The binder covers a largely helical patch on a bacterial heme-binding protein, where isoleucines, alanines and a phenylalanine lie among loops and charged side chains. All structures and binding effects described here are computed predictions, not laboratory measurements.

Target sequence: MALTLAEANRVVEAAIAKAGEMNIKISVAVCDAGGRLVAFNRMDGAFFAGGFGSQGKAIASAAFARPSGAIDPTRAIVQCIREAEGDHMIPSQGGMPIIRNGVIEGGCGVGGGTSEQDEECAQAGIAAL

Starting minibinder, the first running best: MSEEERKKAEEVLKKAGISVEDVLAVLSMPDEEMRKKIKEYKQKLESNGNTKWWRVLHILLAS

The two are predicted to dock like this:
């Protein structure tokens, strides 16, 4: 079953709730398995460039079916794949894949905190599913 | 990466006429050749209906 808008909104809301617990301001993006944006919110006062980061991390997590931080961005092969895809992937810590019953359904990416905080928020978002 | 995911990727590559050995050899290529090969594999996979071509090539990231 493909990720629905309602499910993506639950992920976004849970990620933002986690950011509130951590006293940080984030942007959070959820994409489907093809990397297409489904839901996005930016908290008031969140660092604006984190919005682009959240989307790129979601796409990278979905594309590689692993945390976006587990992909080494300095490897030439990673750069070649990103380039061939159109440079939408950001293989940087803060994104998590959405996998249910062994099937990649999308990704959740967060920007605005430290890399670790961003990843924790993405994890918390996905856990709401 | 699961063994099931690897086997599926290998089957997709075979159907597209792409040798798994050749794909893995890409990791040893100079950057310009690597870039050309990745674009070539993207086109072959897309021509075979694999619009998420990067998922098939993720075997390159396991090494």
């Amino acid at each position: 079953m493909a990720l629905t808008l309602a499910e993506a909104n639950r992920v976004v809301e849970a990620a933002i709730a986690k950011a509130g617990e951590m006293n940080i301001k984030i942007s959070v993006a959820v994409c489907d398995a093809g990397g297409r944006l489904v839901a996005f919110n930016r908290m008031d006062g969140a660092f604006f460039a984190g919005g682009f980061g959240s989307q790129g991390k979601a796409i990278a997590s979905a594309a590689f079916a692993r945390p976006s931080g587990a992909i080494d961005p300095t490897r030439a092969i990673v750069q070649c794949i990103r380039e061939a895809e159109g440079d939408h992937m950001i293989p940087s810590q803060g994104g998590m894949p959405i996998i249910r019953n062994g099937v990649i359904e999308g990704g959740c990416g967060v920007g605005g905190g430290t890399s670790e905080q961003d990843e924790e928020c993405a994890q918390a978002g996905i856990a709401a599913l | 990466m699961s063994e099931e995911e690897r086997k599926k990727a290998e089957e997709v590559l075979k159907k597209a006429g792409i040798s798994v050995e050749d794909v893995l050899a890409v990791l040893s290529m100079p950057d310009e050749e690597m870039r050309k090969k990745i674009k070539e594999y993207k086109q072959k996979l897309e021509s075979n209906g694999n619009t998420k071509w990067w998922r098939v090539l993720h075997i390159l990231l396991a090494s």

What happens when the binder's isoleucine 38 changes to methionine? The variant is predicted to bind more weakly. Ile38, in helix 3, rests against target Ile77, Cys80 and Ile81, while the variant cannot be placed reliably. A longer, more flexible side chain may fit this hydrophobic spot poorly.

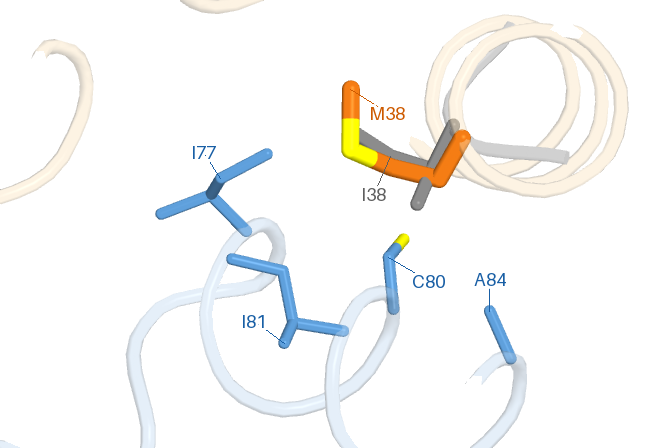
Isoleucine 38 to methionine near target Ile77, Cys80 and Ile81, with the old side chain gray, the new one orange and target residues blue. Here and below, any dashes link polar atoms that lie close in one sampled model; only those that persist from model to model count as bonds in the text.

How does the design fare with histidine 58 to valine, in helix 4? This is a large predicted gain and becomes the running best. His58 has no consistent contact, whereas Val58 meets target Phe64, probably because a compact nonpolar group suits that ring. Binder Ala62 also reaches Phe64, and Lys42 hydrogen-bonds to the target's Ala84 backbone, though Leu60 and Leu61 each give up a contact.

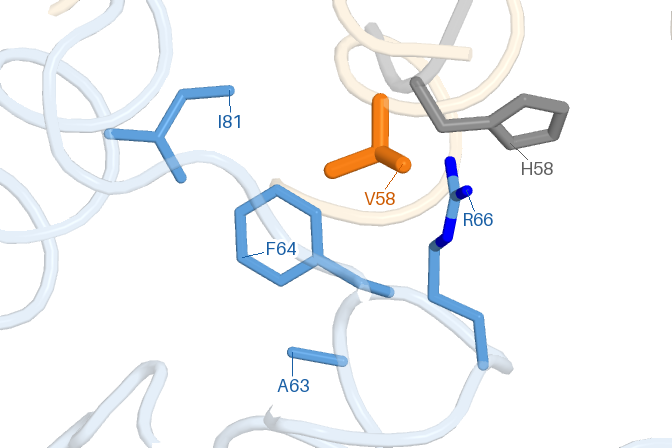
Histidine 58 to valine beside target Ala63, Phe64 and Ile81.

Suppose one step combines arginine 35 to glutamate, lysine 52 to valine and valine 58 to proline? The result is a far poorer predicted binder, with no dependable placement. Arg35 forms a salt bridge with target Glu83, which glutamate would be expected to repel. Lys52 lies against target Ala33 and Gly34, and proline could distort the helix facing target Phe64. Any of the three may be responsible.

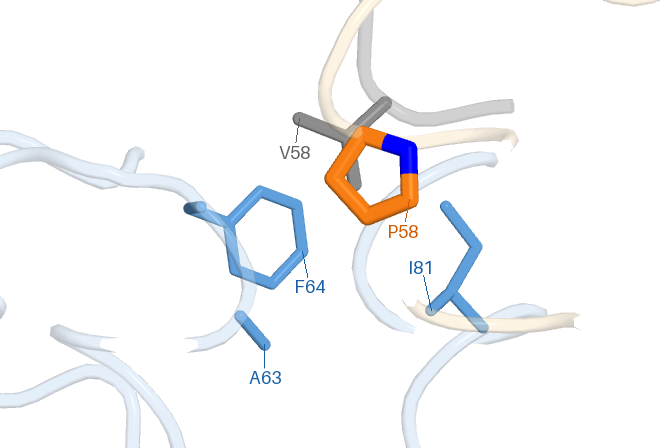
Valine 58 to proline near target Ala63, Phe64 and Ile81.

What about leucine 61 to isoleucine, in helix 4? It underperforms badly in silico. Both isomers touch target Ile77, but the backbone hydrogen bond to target Arg75 disappears, as does the contact between binder Ala62 and target Phe64. Branching next to the backbone may unsettle the end of the helix.

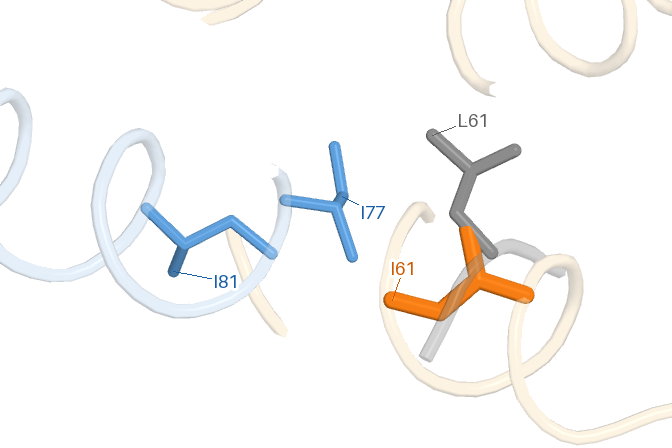
Leucine 61 to isoleucine near target Ile77 and Ile81.

What comes of isoleucine 38 to valine, serine 47 to alanine and tryptophan 54 to methionine together? This design is predicted to bind more tightly, and all three substitutions enter the running best. Val38 keeps target Cys80 and Ile81 but leaves Ile77, and position 47 stays out of contact. Met54 retains target Ala63 while trading Gly34 and Met89 for Ile59 and Glu85.

Binder Thr51 and Arg55 gain hydrogen bonds to target Arg36 and the Phe64 backbone, respectively, while Lys42 loses its bond. Slimmer side chains may let the helices settle differently, but no single substitution can be credited.

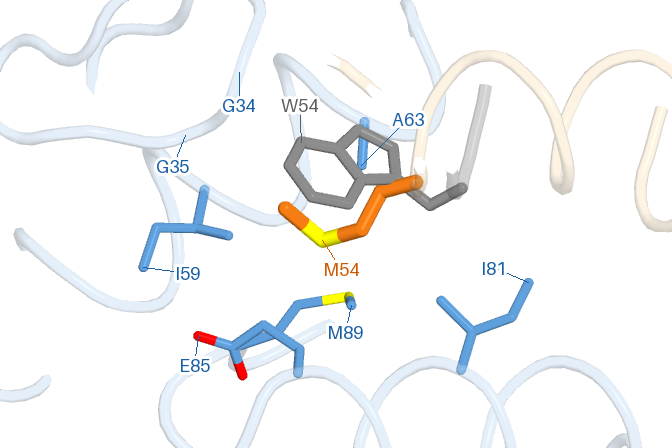
Tryptophan 54 to methionine among target Gly34, Ile59, Ala63, Glu85 and Met89.

And methionine 34 to phenylalanine, with lysine 52 to aspartate and methionine 54 to glutamate? The predicted loss is large, and the binder finds no reliable position. A rigid ring replaces the flexible chain lying on target Ala76, Ile77 and Cys80, and an acid appears by target Ala33. Glu54 would put charge against target Ile59 and near Glu85, one plausible cause among several.

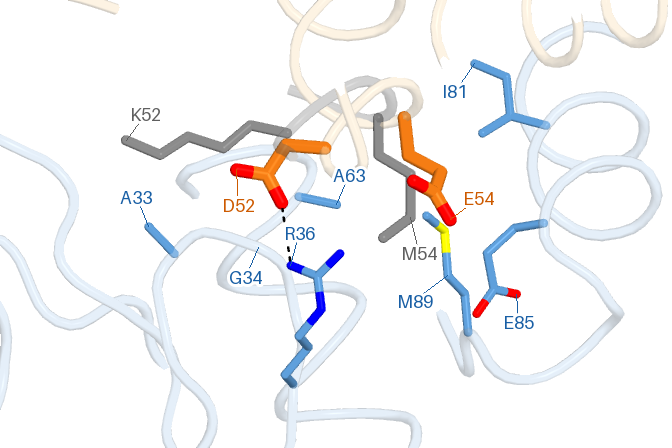
Methionine 54 to glutamate and lysine 52 to aspartate near target Ala33, Ala63 and Glu85.

Where does aspartate 31 to glutamate, in helix 3, lead? Predicted binding is essentially unchanged, so the running best stays. Asp31 only grazes target Ala76 and Cys80. The longer glutamate leans on Ala76, apparently too peripheral a contact to matter.

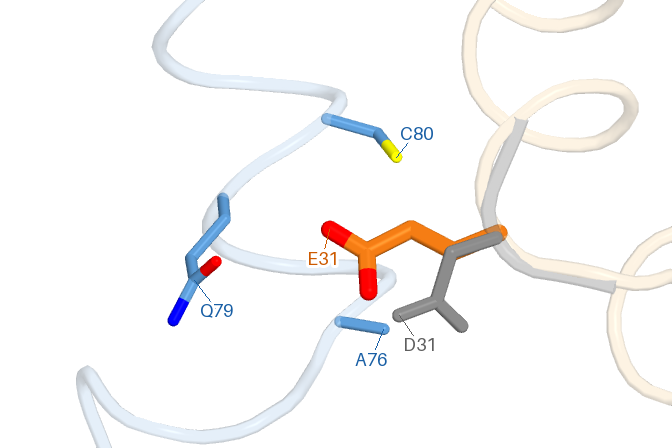
Aspartate 31 to glutamate near target Ala76, Gln79 and Cys80.

What follows from leucine 27 to isoleucine, in helix 2? The two perform about equally in silico, and leucine is kept. Each rests on target Ile77, which seems to accept either shape from this side.

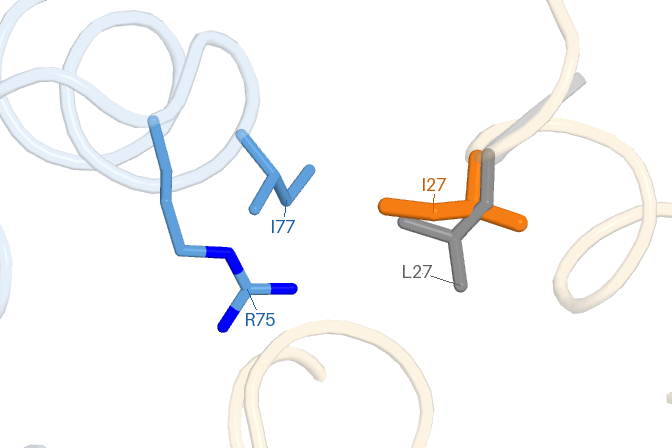
Leucine 27 to isoleucine near target Arg75 and Ile77.

How do arginine 35 to lysine, leucine 61 to isoleucine and alanine 62 to glycine work together? They make a poorer predicted binder. Lys35 preserves the salt bridge to target Glu83, and Ile61 still touches target Ile77. Gly62, replacing a barely engaged alanine, gains a backbone hydrogen bond to target Arg75, but binder Arg55 loses its bond to target Phe64. Ile61 is a suspect, having hurt an earlier design on its own.

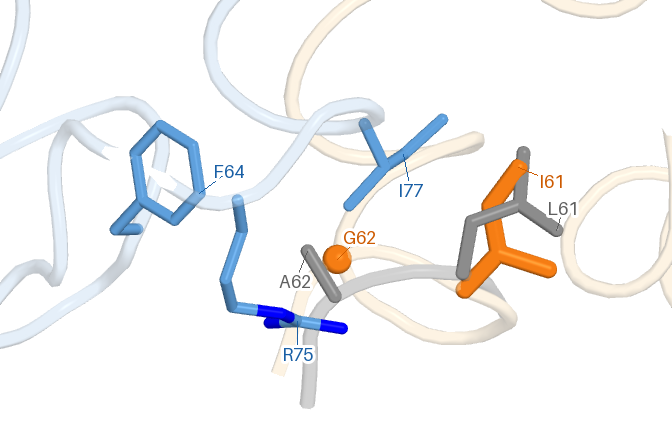
Alanine 62 to glycine and leucine 61 to isoleucine near target Phe64, Arg75 and Ile77.

What if the step is tryptophan 53 to methionine? The variant is predicted to bind much more weakly. Trp53, in helix 4, spans target Ile81, Ala84 and Glu85, whereas Met53 holds no lasting contact. Neighboring Met54 also swaps target Ile59 and Ala63 for Ile81. The broad ring likely anchors the helix in a way a thin chain cannot.

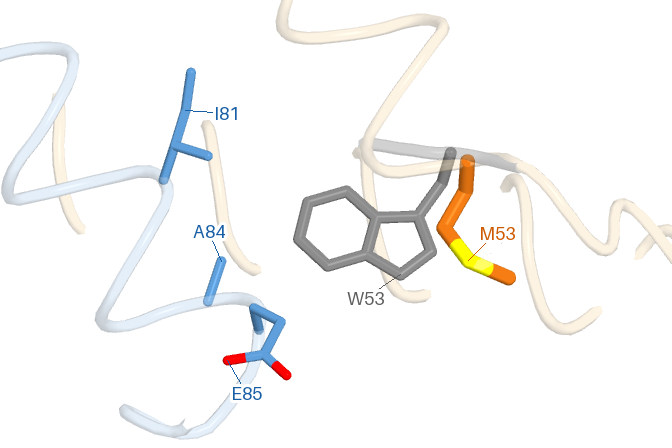
Tryptophan 53 to methionine beside target Ile81, Ala84 and Glu85.

Does proline 30 to serine make a difference? Predicted binding hardly moves, and proline remains. This binder loop position has no regular contact with the target in either form.

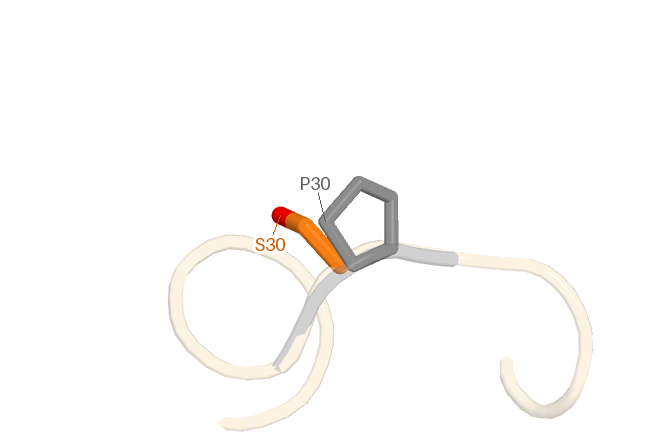
Proline 30 to serine, with no target residue close enough to be drawn.

How is valine 58 to tryptophan received? It underperforms the running best in silico. The ring keeps target Phe64 and reaches Val78 and Ile81, but leaves Ala63. Binder Arg55 loses its hydrogen bonds to the target backbone at Ala63 and Phe64, and Met54 leaves target Ile59. The extra bulk seems to displace useful neighbors.

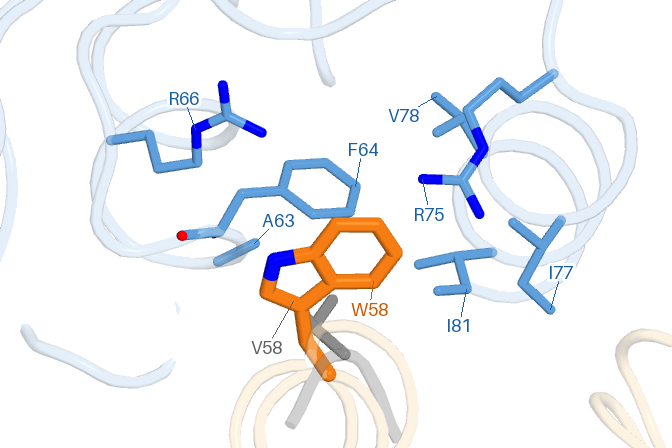
Valine 58 to tryptophan among target Ala63, Phe64, Val78 and Ile81.

What results from aspartate 31 to isoleucine, methionine 34 to tryptophan and valine 58 to methionine? A large predicted loss follows, without a trustworthy model of the complex. Positions 31 and 34 adjoin target Ala76 and Cys80, while 58 meets target Ala63 and Phe64. Crowding at 34 or 58 is possible, but their effects cannot be separated.

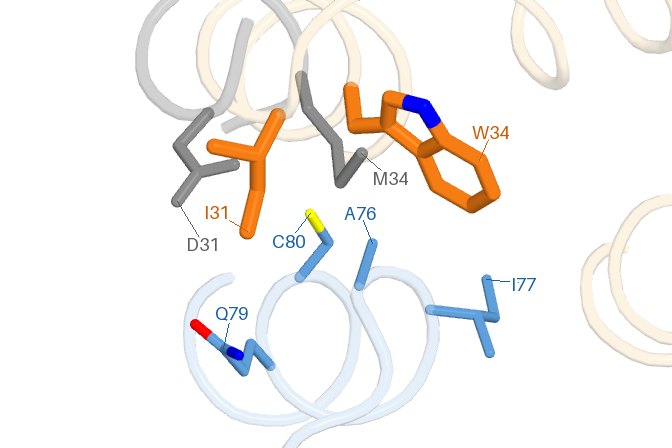
Methionine 34 to tryptophan and aspartate 31 to isoleucine near target Ala76, Ile77 and Cys80.

What about lysine 39 to histidine, lysine 42 to glutamate and valine 58 to isoleucine? The trio underperforms severely in silico, leaving the binder's placement uncertain. Both lysines flank target Ala84, between Glu83 and Glu85, so losing their positive charge may be costly. Ile58 also adds bulk by target Phe64, so charge need not be the whole explanation.

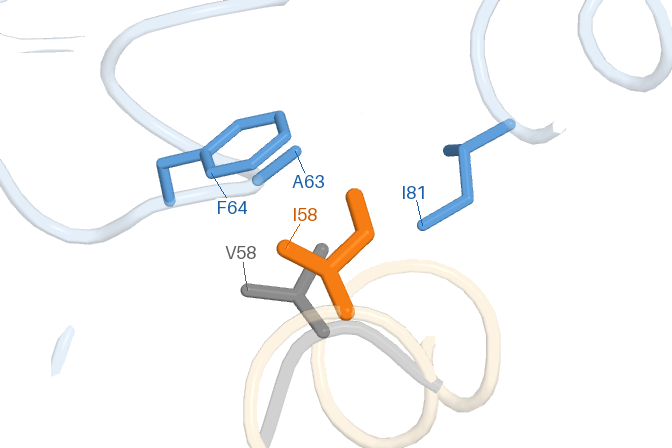
Valine 58 to isoleucine near target Ala63, Phe64 and Ile81, with the variant laid onto the earlier design's pose.

And lysine 42 to asparagine, with valine 58 to isoleucine and alanine 62 to glutamate? This is a much poorer predicted binder. Asn42 hydrogen-bonds to the target's Ala84 backbone, but Ile58 leaves target Ala63 and Phe64 to merely brush Ile81, and Glu62 finds no partner. The binder shifts, bringing its N-terminus onto target Gly102 and Val103 and pulling Trp53 off target Ile81 and Ala84. Which substitution drives this is unclear.

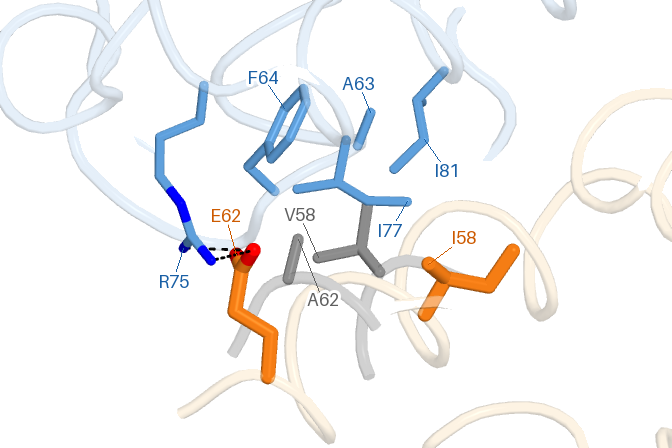
Valine 58 to isoleucine and alanine 62 to glutamate near target Phe64, Arg75 and Ile81.

What does lysine 52 to arginine do? There is no appreciable predicted gain or loss, and lysine stays. In this binder loop, both long, positive side chains lie on target Ala33 and appear interchangeable.

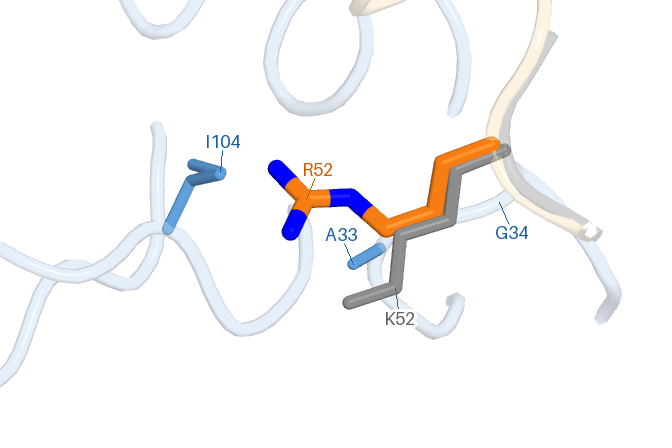
Lysine 52 to arginine near target Ala33, Gly34 and Ile104.

How does leucine 27 to phenylalanine turn out? It is predicted to bind far more weakly. Phe27 still touches target Ile77, while binder Met54 picks up target Ile81 and Arg55 loses its bond to target Phe64. The ring may nudge the binder out of position, though the contacts alone do not explain so large a drop.

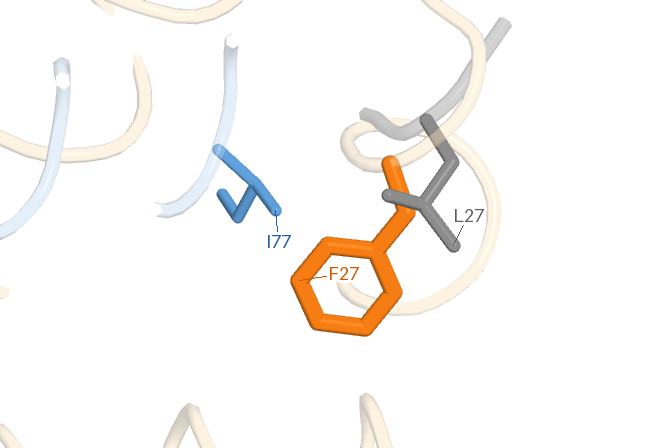
Leucine 27 to phenylalanine beside target Ile77.

The best design overall carries histidine 58 to valine, isoleucine 38 to valine, serine 47 to alanine and tryptophan 54 to methionine. It is a far better predicted binder than the start, with a confidently modelled interface.

Final sequence: MSEEERKKAEEVLKKAGISVEDVLAVLSMPDEEMRKKVKEYKQKLEANGNTKWMRVLVILLAS

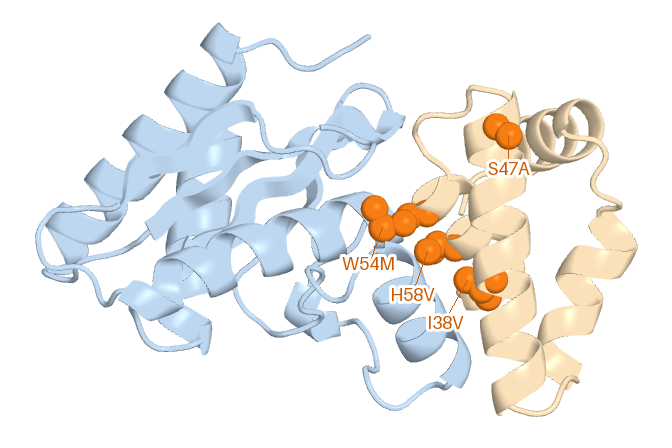
The final complex, with the target pale blue, the binder pale orange and side chains that differ from the start as orange spheres.

For this target, the predictions favor closely fitted hydrophobic side chains: a broad tryptophan at binder position 53 over target Ile81, Ala84 and Glu85, and a small valine at 58 against target Ala63 and Phe64. Around target Ile77, Cys80 and Ile81, they favor leucine or isoleucine at 27, methionine at 34, valine at 38 and leucine at 61. Binder Met54 covers target Ile59, although its benefit is seen only in combination.

At the edges, the preferred design keeps positive side chains at 35, 39 and 42 near target Glu83 and Ala84, and Arg55 bonded to the target backbone at Ala63 and Phe64. The predictions argue against bulky rings at 27 and 58, methionine at 53, isoleucine at 61 and, on the earlier starting design, methionine at 38. More tentatively, they also disfavor new acidic side chains facing the target's glutamates.